# Tuning an antibody against a Sphingomonas DUF1905 protein

The target was a DUF1905 domain-containing protein from an unclassified Sphingomonas, possibly a single domain of it. The binder was an antibody Fv, numbered here sequentially along each chain.

Target sequence: MTDSDDPTHEFETALWRWTPEPPAKGSWHFVTIDGEAADAIRALGFERRMLGGARGFGAVRLRASVNGVPFETSAFPQKESGGYLLPVKAAVRKAAGVGEGDLVTIGLWA

Starting design: VH: EVQLVESGGGLVQPGGSLRLSCAASGFSVIAAGMHWVRQAPGKGLEWVASIYTFADFISYADSVKGRFTISADTSKNTAYLQMNSLRAEDTAVYYCAREDPDKSDSGDTIDYWGQGTLVTVSS VL: DIQMTQSPSSLSASVGDRVTITCRASQSISSWLAWYQQKPGKAPKLLIYSASSLQSGVPSRFSGSRSGTDFTLTISSLQPEDFATYYCQQDFDDPRTFGQGTKVEIK

Predicted starting complex, target first:
Amino acid sequence: MTDSDDPTHEFETALWRWTPEPPAKGSWHFVTIDGEAADAIRALGFERRMLGGARGFGAVRLRASVNGVPFETSAFPQKESGGYLLPVKAAVRKAAGVGEGDLVTIGLWA
Amino acid sequence: EVQLVESGGGLVQPGGSLRLSCAASGFSVIAAGMHWVRQAPGKGLEWVASIYTFADFISYADSVKGRFTISADTSKNTAYLQMNSLRAEDTAVYYCAREDPDKSDSGDTIDYWGQGTLVTVSS
Amino acid sequence: DIQMTQSPSSLSASVGDRVTITCRASQSISSWLAWYQQKPGKAPKLLIYSASSLQSGVPSRFSGSRSGTDFTLTISSLQPEDFATYYCQQDFDDPRTFGQGTKVEIK
């Protein structure tokens, strides 16, 4: 582990809301991860699959934080961009006091 | 309330095809991980396929790659498993299951299962 | 693929007994392990997620713990409705894999 509780990557980004087409209810909240942070997530997923014998890249379960509030989630690859989509759970948003459109500090342990 | 109802199971000859449906209510399949997990009679659980429509991400077990296709119709809030080139070892109860990354306490774990539909592949 | 080795394959117990089921991962999976209960003719039901977190609506007699790659499901005082088959499942990476199951039967 790097410096024990510090994230290996930290950056600011917008929390955005996705709403399914009616009549489905609910809202989902995501941050988009790109650049060096996305590269680190991809490398982490590759290393784990090599250890387990798996091939290729898929969703990567990792430890994250939003404004210092820790949680675990899966980062999902976005095929077109090479980046990742990170869901931010409702309990995490409540604890961090954030919502759609807010600029948030994301920490990743990748 | 979350509900998953599988249908489309039945008896089919080896080499045949079936399409399973999983009608969801209480949540939107487009924002969830939808999974198929099967259980051969008297045996344990085996993951078959997953689709995360919001992320355009699909994965399959090696045993079904090239033969099975998972999909979702978001307008009908339904996931599907198209099963082609069926073999005797595909005989199982097929469960539809969901993973809700945003709204569940368990957010990143399969937290709800349907009651299953039986597929029997017999000559 | 990550192999999940579950033990025992079956056990017999009486109501009120403390029951322990173990599951070992073939590699580190952090705490990304779930426990499921399945009764005959029924779908699996989530009991424990993230190795030790109790799913909503699940009785507190169920608990989970982790030591390295060894995971334990404990039922502190077995009840009549707990006679079932229990599965561990890793959700660390695809393919998601299950243990072979532990059948808990009445003595």

At the start, heavy-chain CDR-H1 lay against target Trp18, Pro20 and Ala24, while CDR-H2 covered a patch around target Phe30 and Phe76. In CDR-H3, heavy-chain Asp102 and Asp108 formed salt bridges with target Arg93 and Arg61, respectively. Light-chain Trp32 met target Arg61 and Glu72, and CDR-L3 faced target Arg48, Arg49 and Arg61.

All structures and binding outcomes here were computed, and none came from measurement. Each round applied substitutions to the incumbent, the best design up to that point.

## Round 1: heavy-chain Phe54Leu + Asp56His

Heavy-chain Phe54Leu + Asp56His left predicted binding about the same. In CDR-H2, the leucine traded phenylalanine's contacts with target Phe30 and Phe76 for Trp18 and Trp28, so one hydrophobic arrangement may have replaced another. Heavy-chain position 56 had no stable partner either way. The starting design stayed.

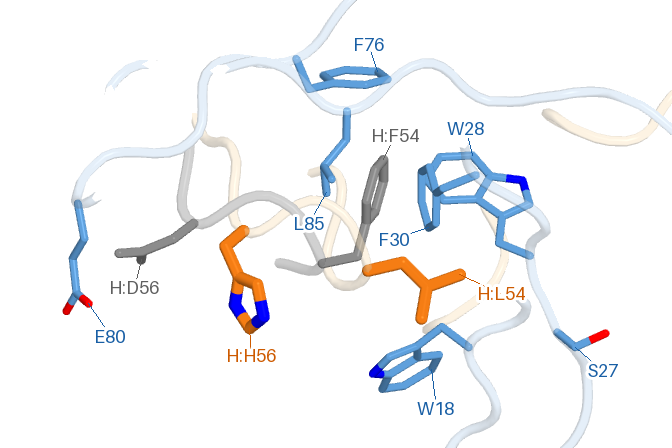
Heavy-chain Phe54Leu + Asp56His near target Trp18, Trp28, Phe30 and Phe76, with old side chains gray, new ones orange and target residues blue. Here and below, any dashes link polar atoms that lie close in one sampled model; the discussion ignores those that don't recur across predictions.

## Round 2: heavy-chain Gly107Ala

Heavy-chain Gly107Ala was level with the incumbent by the score and was not kept. This CDR-H3 glycine had only grazed target Lys89, and alanine brushed Lys89 and Glu72. One methyl group apparently added little.

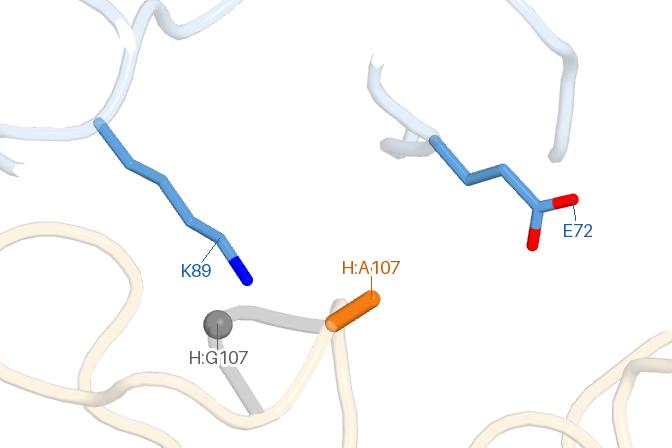
Heavy-chain Gly107Ala beside target Glu72 and Lys89, with the old binder overlaid on the new pose.

## Round 3: heavy-chain Ala31Pro + light-chain Asp91Arg

Heavy-chain Ala31Pro + light-chain Asp91Arg was predicted to strengthen binding and became the incumbent. In CDR-H1, proline packed against target Trp18 and Trp28, which alanine had hardly reached. In CDR-L3, arginine replaced a salt bridge to target Arg61 with a backbone hydrogen bond, bringing two positive charges close. Light-chain Gln27 also met target Gly52.

Proline's ring suits aromatic surfaces, a plausible source of the gain, but neither substitution was tested alone.

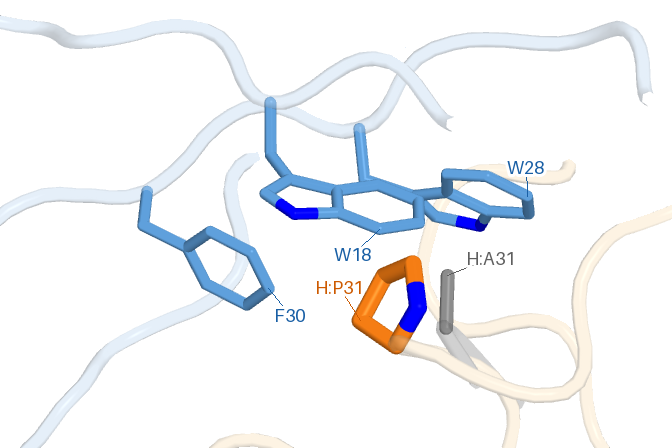
Heavy-chain Ala31Pro with target Trp18, Trp28 and Phe30.

## Round 4: heavy-chain Ile30Pro

With heavy-chain Ile30Pro, predicted binding hardly moved. This CDR-H1 position switched from target Trp18 to Pro20, and the pose shifted. Heavy-chain Tyr52 gained target Trp28 while heavy-chain Ala55 lost target Phe76, among other exchanges that may have cancelled out. Isoleucine stayed.

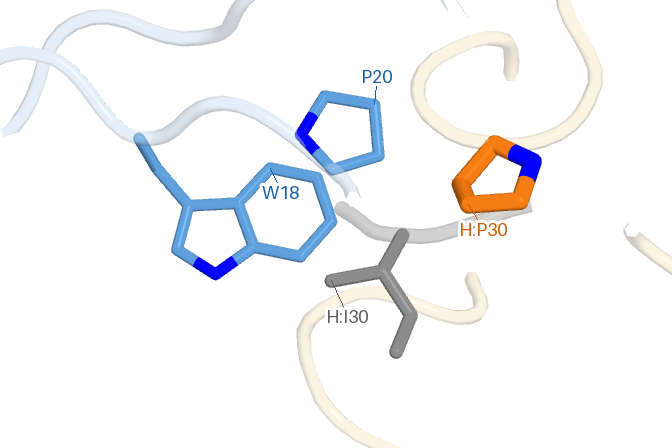
Heavy-chain Ile30Pro near target Trp18 and Pro20.

## Round 5: heavy-chain Phe54His

Heavy-chain Phe54His was predicted to weaken binding and was dropped. Phenylalanine had nestled against target Phe30, Phe76 and Leu85, whereas histidine kept only Phe30. Heavy-chain Phe57 also lost target Pro77. The smaller, more polar ring probably suited this greasy patch poorly, despite a new salt bridge between heavy-chain Asp56 and target Lys79.

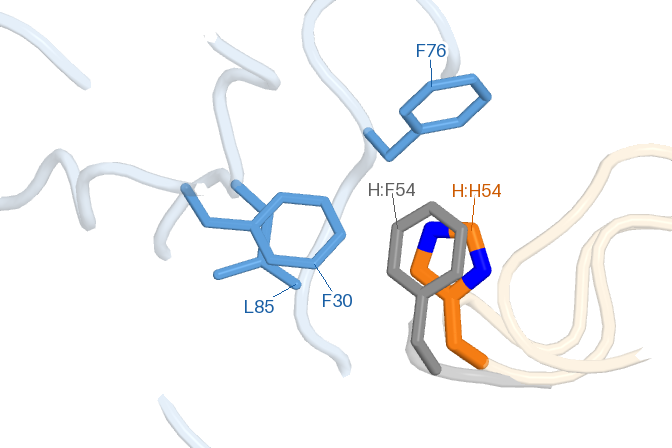
Heavy-chain Phe54His with target Phe30, Phe76 and Leu85.

## Round 6: heavy-chain Pro31Arg + light-chain Asp94Ser

Heavy-chain Pro31Arg + light-chain Asp94Ser was far inferior by the score and was discarded. The variant could not be placed reliably on the target, so its contacts were unknown. The proline had rested on target Trp18 and Trp28, while the CDR-L3 aspartate had only skimmed target Ala54 and Arg55. A long, charged side chain at the tryptophans was the likelier culprit, though the pairing left that unproven.

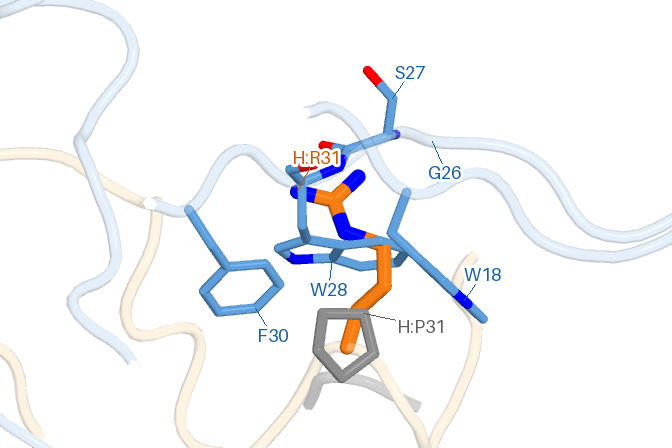
Heavy-chain Pro31Arg near target Trp18 and Trp28, with the variant overlaid on the earlier pose.

## Round 7: heavy-chain Phe54Ile + Asp108Asn

Heavy-chain Phe54Ile + Asp108Asn weakened predicted binding, so the incumbent stood. Isoleucine kept target Phe30 and reached Trp18, but gave up Phe76 and Leu85. Asparagine lost the aspartate's faint contacts with target Thr73 and Lys89, and heavy-chain Lys65 came near the like-charged target Arg55. Since leucine had been tolerated at heavy-chain position 54, losing the ring seemed an incomplete explanation. Isoleucine's branching or the missing negative charge could have mattered.

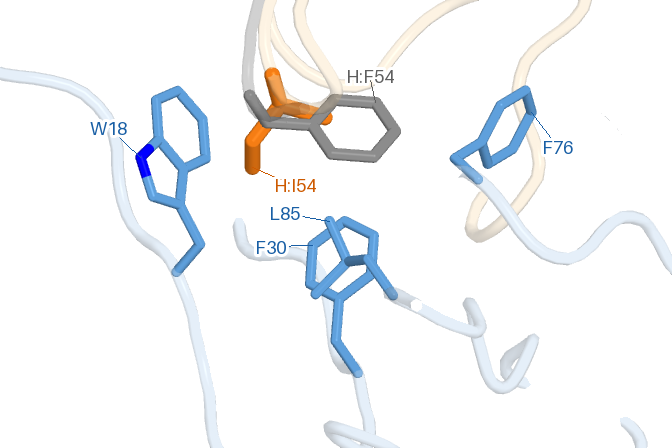
Heavy-chain Phe54Ile with target Trp18, Phe30, Phe76 and Leu85.

## Round 8: light-chain Arg91Glu

Light-chain Arg91Glu made no clear difference to predicted binding. Glutamate kept the backbone hydrogen bond to target Arg61 and removed the like-charge pairing, but formed no salt bridge. Charge seemed to matter little here, as might be expected of a backbone contact. Arginine was retained.

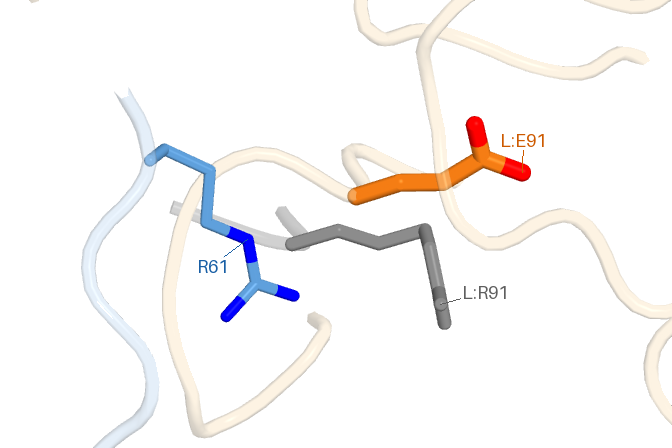
Light-chain Arg91Glu beside target Arg61.

## Round 9: heavy-chain Ala55Leu + Gly107Ile

Heavy-chain Ala55Leu + Gly107Ile roughly tied the incumbent by the score and was set aside. Leucine added target Phe30 to alanine's Phe76 contact, and isoleucine settled against target Pro87 and Lys89. However, heavy-chain Pro31 lost target Trp28 and heavy-chain Phe54 lost target Phe76. The extra bulk may simply have redistributed the packing.

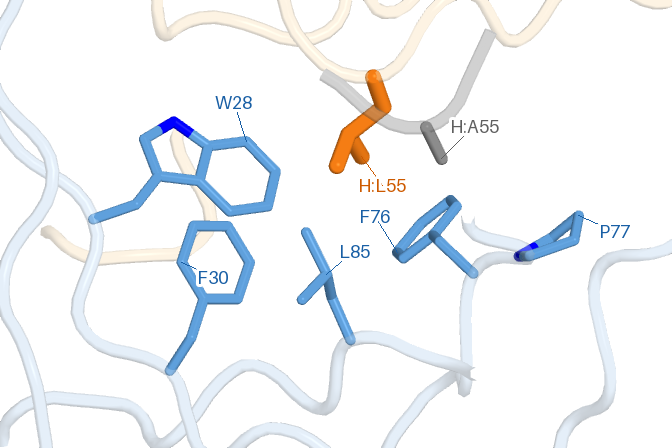
Heavy-chain Ala55Leu with target Trp28, Phe30 and Phe76.

## Round 10: heavy-chain Phe57Asn + light-chain Arg96Asp

Predicted binding held steady with heavy-chain Phe57Asn + light-chain Arg96Asp. In CDR-H2, firm contact with target Gly58 and Pro77 became a light touch. In CDR-L3, aspartate removed a positive charge near target Arg61 but scarcely engaged it. Lost packing may have offset reduced repulsion, and neither substitution was kept.

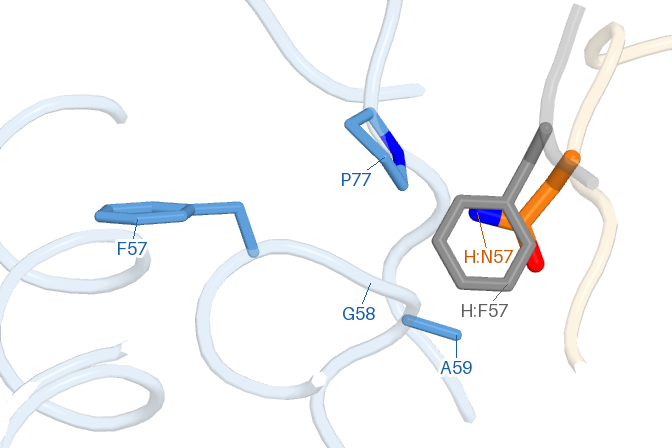
Heavy-chain Phe57Asn near target Gly58, Ala59 and Pro77.

## Round 11: heavy-chain Ser104Tyr

Heavy-chain Ser104Tyr was neither superior nor inferior by the score. This CDR-H3 serine had contacted target Ala91, whereas tyrosine lay against target Trp28 and Thr73 and hydrogen-bonded to Ser74. Heavy-chain Asp105 also gained a salt bridge with target Lys89. The contacts did not explain the lack of improvement, and serine stayed.

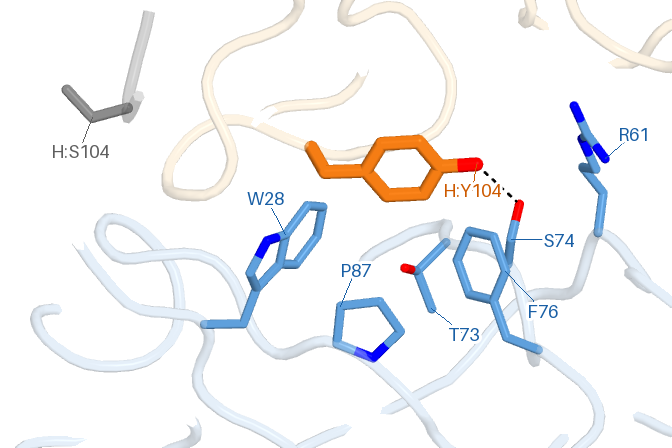
Heavy-chain Ser104Tyr with target Trp28, Thr73 and Ser74, with the old binder overlaid on the new pose.

## Round 12: heavy-chain Asp108Arg + light-chain Phe92Trp

Heavy-chain Asp108Arg + light-chain Phe92Trp proved inferior by the score and was dropped. The arginine only brushed target Ser74. The tryptophan left phenylalanine's partner, target Arg48, for packing and a backbone hydrogen bond with Arg61. Heavy-chain Asp102 lost its backbone hydrogen bond to target Ala90. Reversing a charge near target Lys89 may have unsettled CDR-H3, but the larger ring could also have been responsible.

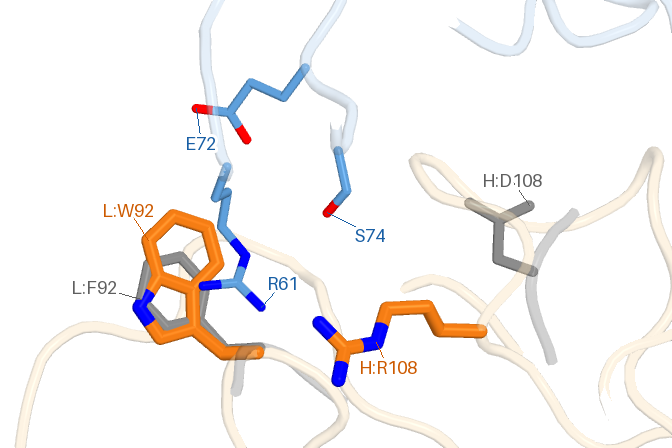
Light-chain Phe92Trp + heavy-chain Asp108Arg near target Arg61, Glu72 and Ser74, with the old binder overlaid on the new pose.

## Round 13: light-chain Asp93Glu

Light-chain Asp93Glu had little effect on predicted binding and was not adopted. The longer side chain lost aspartate's salt bridge with target Arg49 and its contact with Ala54, finding no lasting replacement. Those CDR-L3 contacts apparently contributed little.

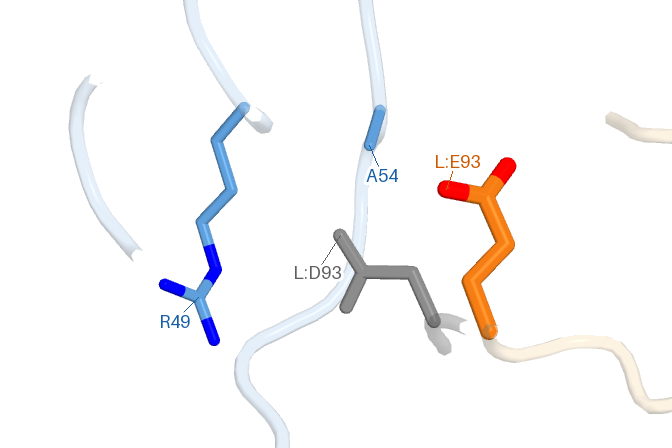
Light-chain Asp93Glu near target Arg49 and Ala54.

## Round 14: heavy-chain Pro101Asp

Heavy-chain Pro101Asp was superior by the score and became the incumbent. Proline had packed against target Trp28 and Pro87, while aspartate merely grazed Trp28 and Lys89. Elsewhere, heavy-chain Asp108 gained a salt bridge with target Lys89, and heavy-chain Thr74 reached target Pro23. The benefit was probably indirect: removing proline may have let CDR-H3 rearrange, with more negative charge near the lysine.

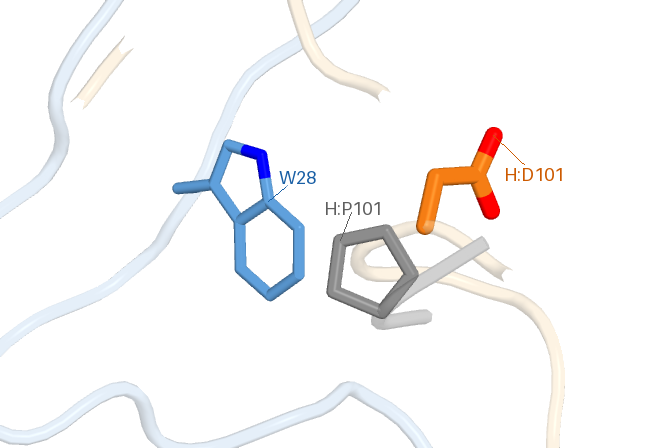
Heavy-chain Pro101Asp beside target Trp28, with the old binder overlaid on the new pose.

## Round 15: heavy-chain Pro31Leu

Heavy-chain Pro31Leu was predicted to strengthen binding and was carried forward. In the incumbent, proline had touched target Gly26 and made a backbone hydrogen bond to Trp28. Leucine kept both and extended to target Trp18, Pro20 and Ser27, suggesting that a longer hydrophobic side chain filled this site better. Light-chain Asp94 also gained a salt bridge with target Arg61.

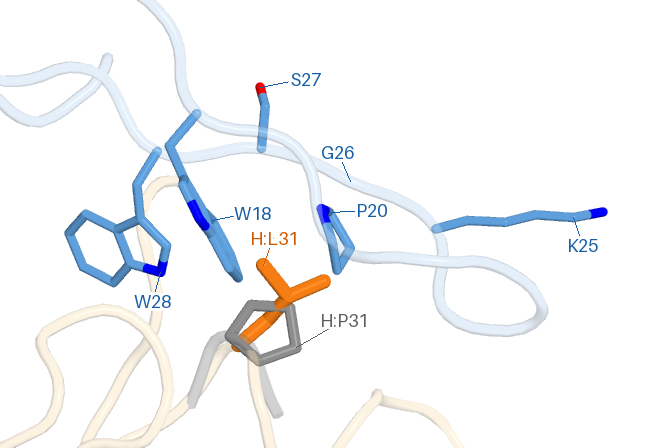
Heavy-chain Pro31Leu with target Trp18, Pro20, Gly26, Ser27 and Trp28.

## Round 16: heavy-chain Ala55Phe

Heavy-chain Ala55Phe was predicted to weaken binding sharply, and alanine stayed. The ring added target Phe30 and Leu85 to the existing Phe76 contact, yet heavy-chain Phe57 lost target Ala59 and Phe76, and heavy-chain Ile30 exchanged target Ala24 for Trp18. Leucine had been tolerated here in round 9, so the larger, stiffer ring may have crowded its neighbours.

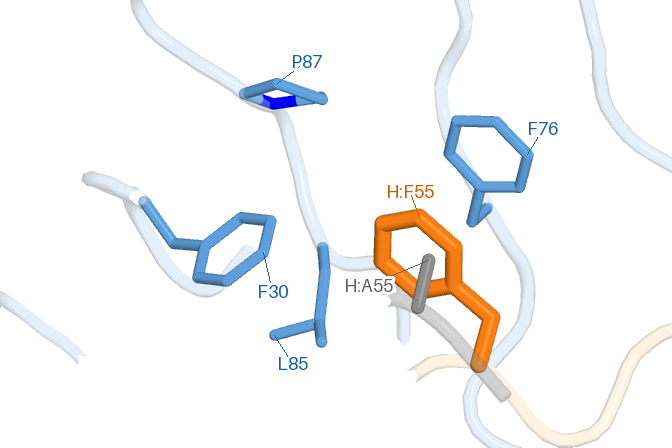
Heavy-chain Ala55Phe with target Phe30, Phe76 and Leu85.

## Round 17: heavy-chain Ser28Thr

Heavy-chain Ser28Thr left predicted binding essentially unchanged. This CDR-H1 serine had skimmed target Ala24 and Lys25, and threonine skimmed only Lys25. The salt bridge between light-chain Asp94 and target Arg61 disappeared without evident cost. The incumbent remained.

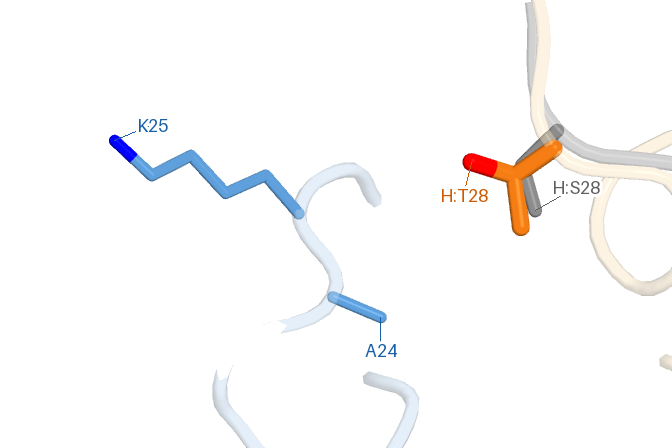
Heavy-chain Ser28Thr near target Ala24 and Lys25.

## Round 18: heavy-chain Ser28Gly

Heavy-chain Ser28Gly came out about even by the score and was not kept. Glycine lost even the slight contacts with target Ala24 and Lys25. Together with the threonine result, this suggested that the side chain mattered little.

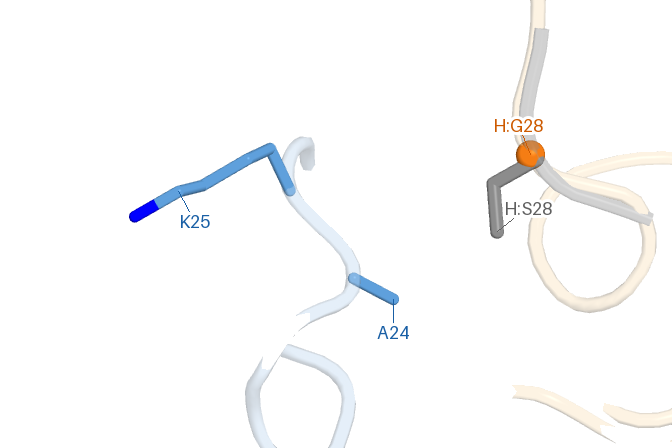
Heavy-chain Ser28Gly near target Ala24 and Lys25.

## The final design

The best design came from round 15 and carried heavy-chain Ala31Leu + Pro101Asp + light-chain Asp91Arg. It was far superior to the start by the score, with a confidently predicted interface.

Final design: VH: EVQLVESGGGLVQPGGSLRLSCAASGFSVILAGMHWVRQAPGKGLEWVASIYTFADFISYADSVKGRFTISADTSKNTAYLQMNSLRAEDTAVYYCAREDDDKSDSGDTIDYWGQGTLVTVSS VL: DIQMTQSPSSLSASVGDRVTITCRASQSISSWLAWYQQKPGKAPKLLIYSASSLQSGVPSRFSGSRSGTDFTLTISSLQPEDFATYYCQQRFDDPRTFGQGTKVEIK

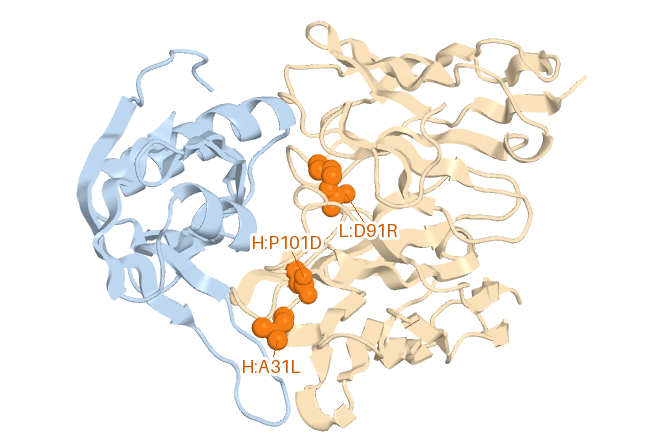
The whole final complex, with the target pale blue, the binder pale orange and side chains that differ from the start as orange spheres.

## What this target wants from a binder

The predictions favored hydrophobic coverage of the target's aromatic surface. Leucine did best at heavy-chain position 31, against target Trp18 and Pro20. Heavy-chain Phe54 met target Trp18, Trp28 and Phe30, while heavy-chain Tyr52, Phe57 and the small Ala55 gathered around target Phe76.

They also favored an acidic CDR-H3, with aspartate over proline at heavy-chain position 101. Heavy-chain Asp100 and Asp108 paired with target Lys89, and heavy-chain Asp102 held target Ala90 and Arg93. Light-chain Trp32 covered target Arg61, Glu72 and Thr73, and light-chain Phe92 met target Arg48. Light-chain position 91 accepted either charge while keeping its backbone hydrogen bond.

The clearest things to avoid, by these predictions, were histidine at heavy-chain position 54 and phenylalanine at 55. Heavy-chain Arg31, heavy-chain Ile54, replacements for heavy-chain Asp108, and light-chain Trp92 or Ser94 were suspect too, though each appeared only in a paired substitution.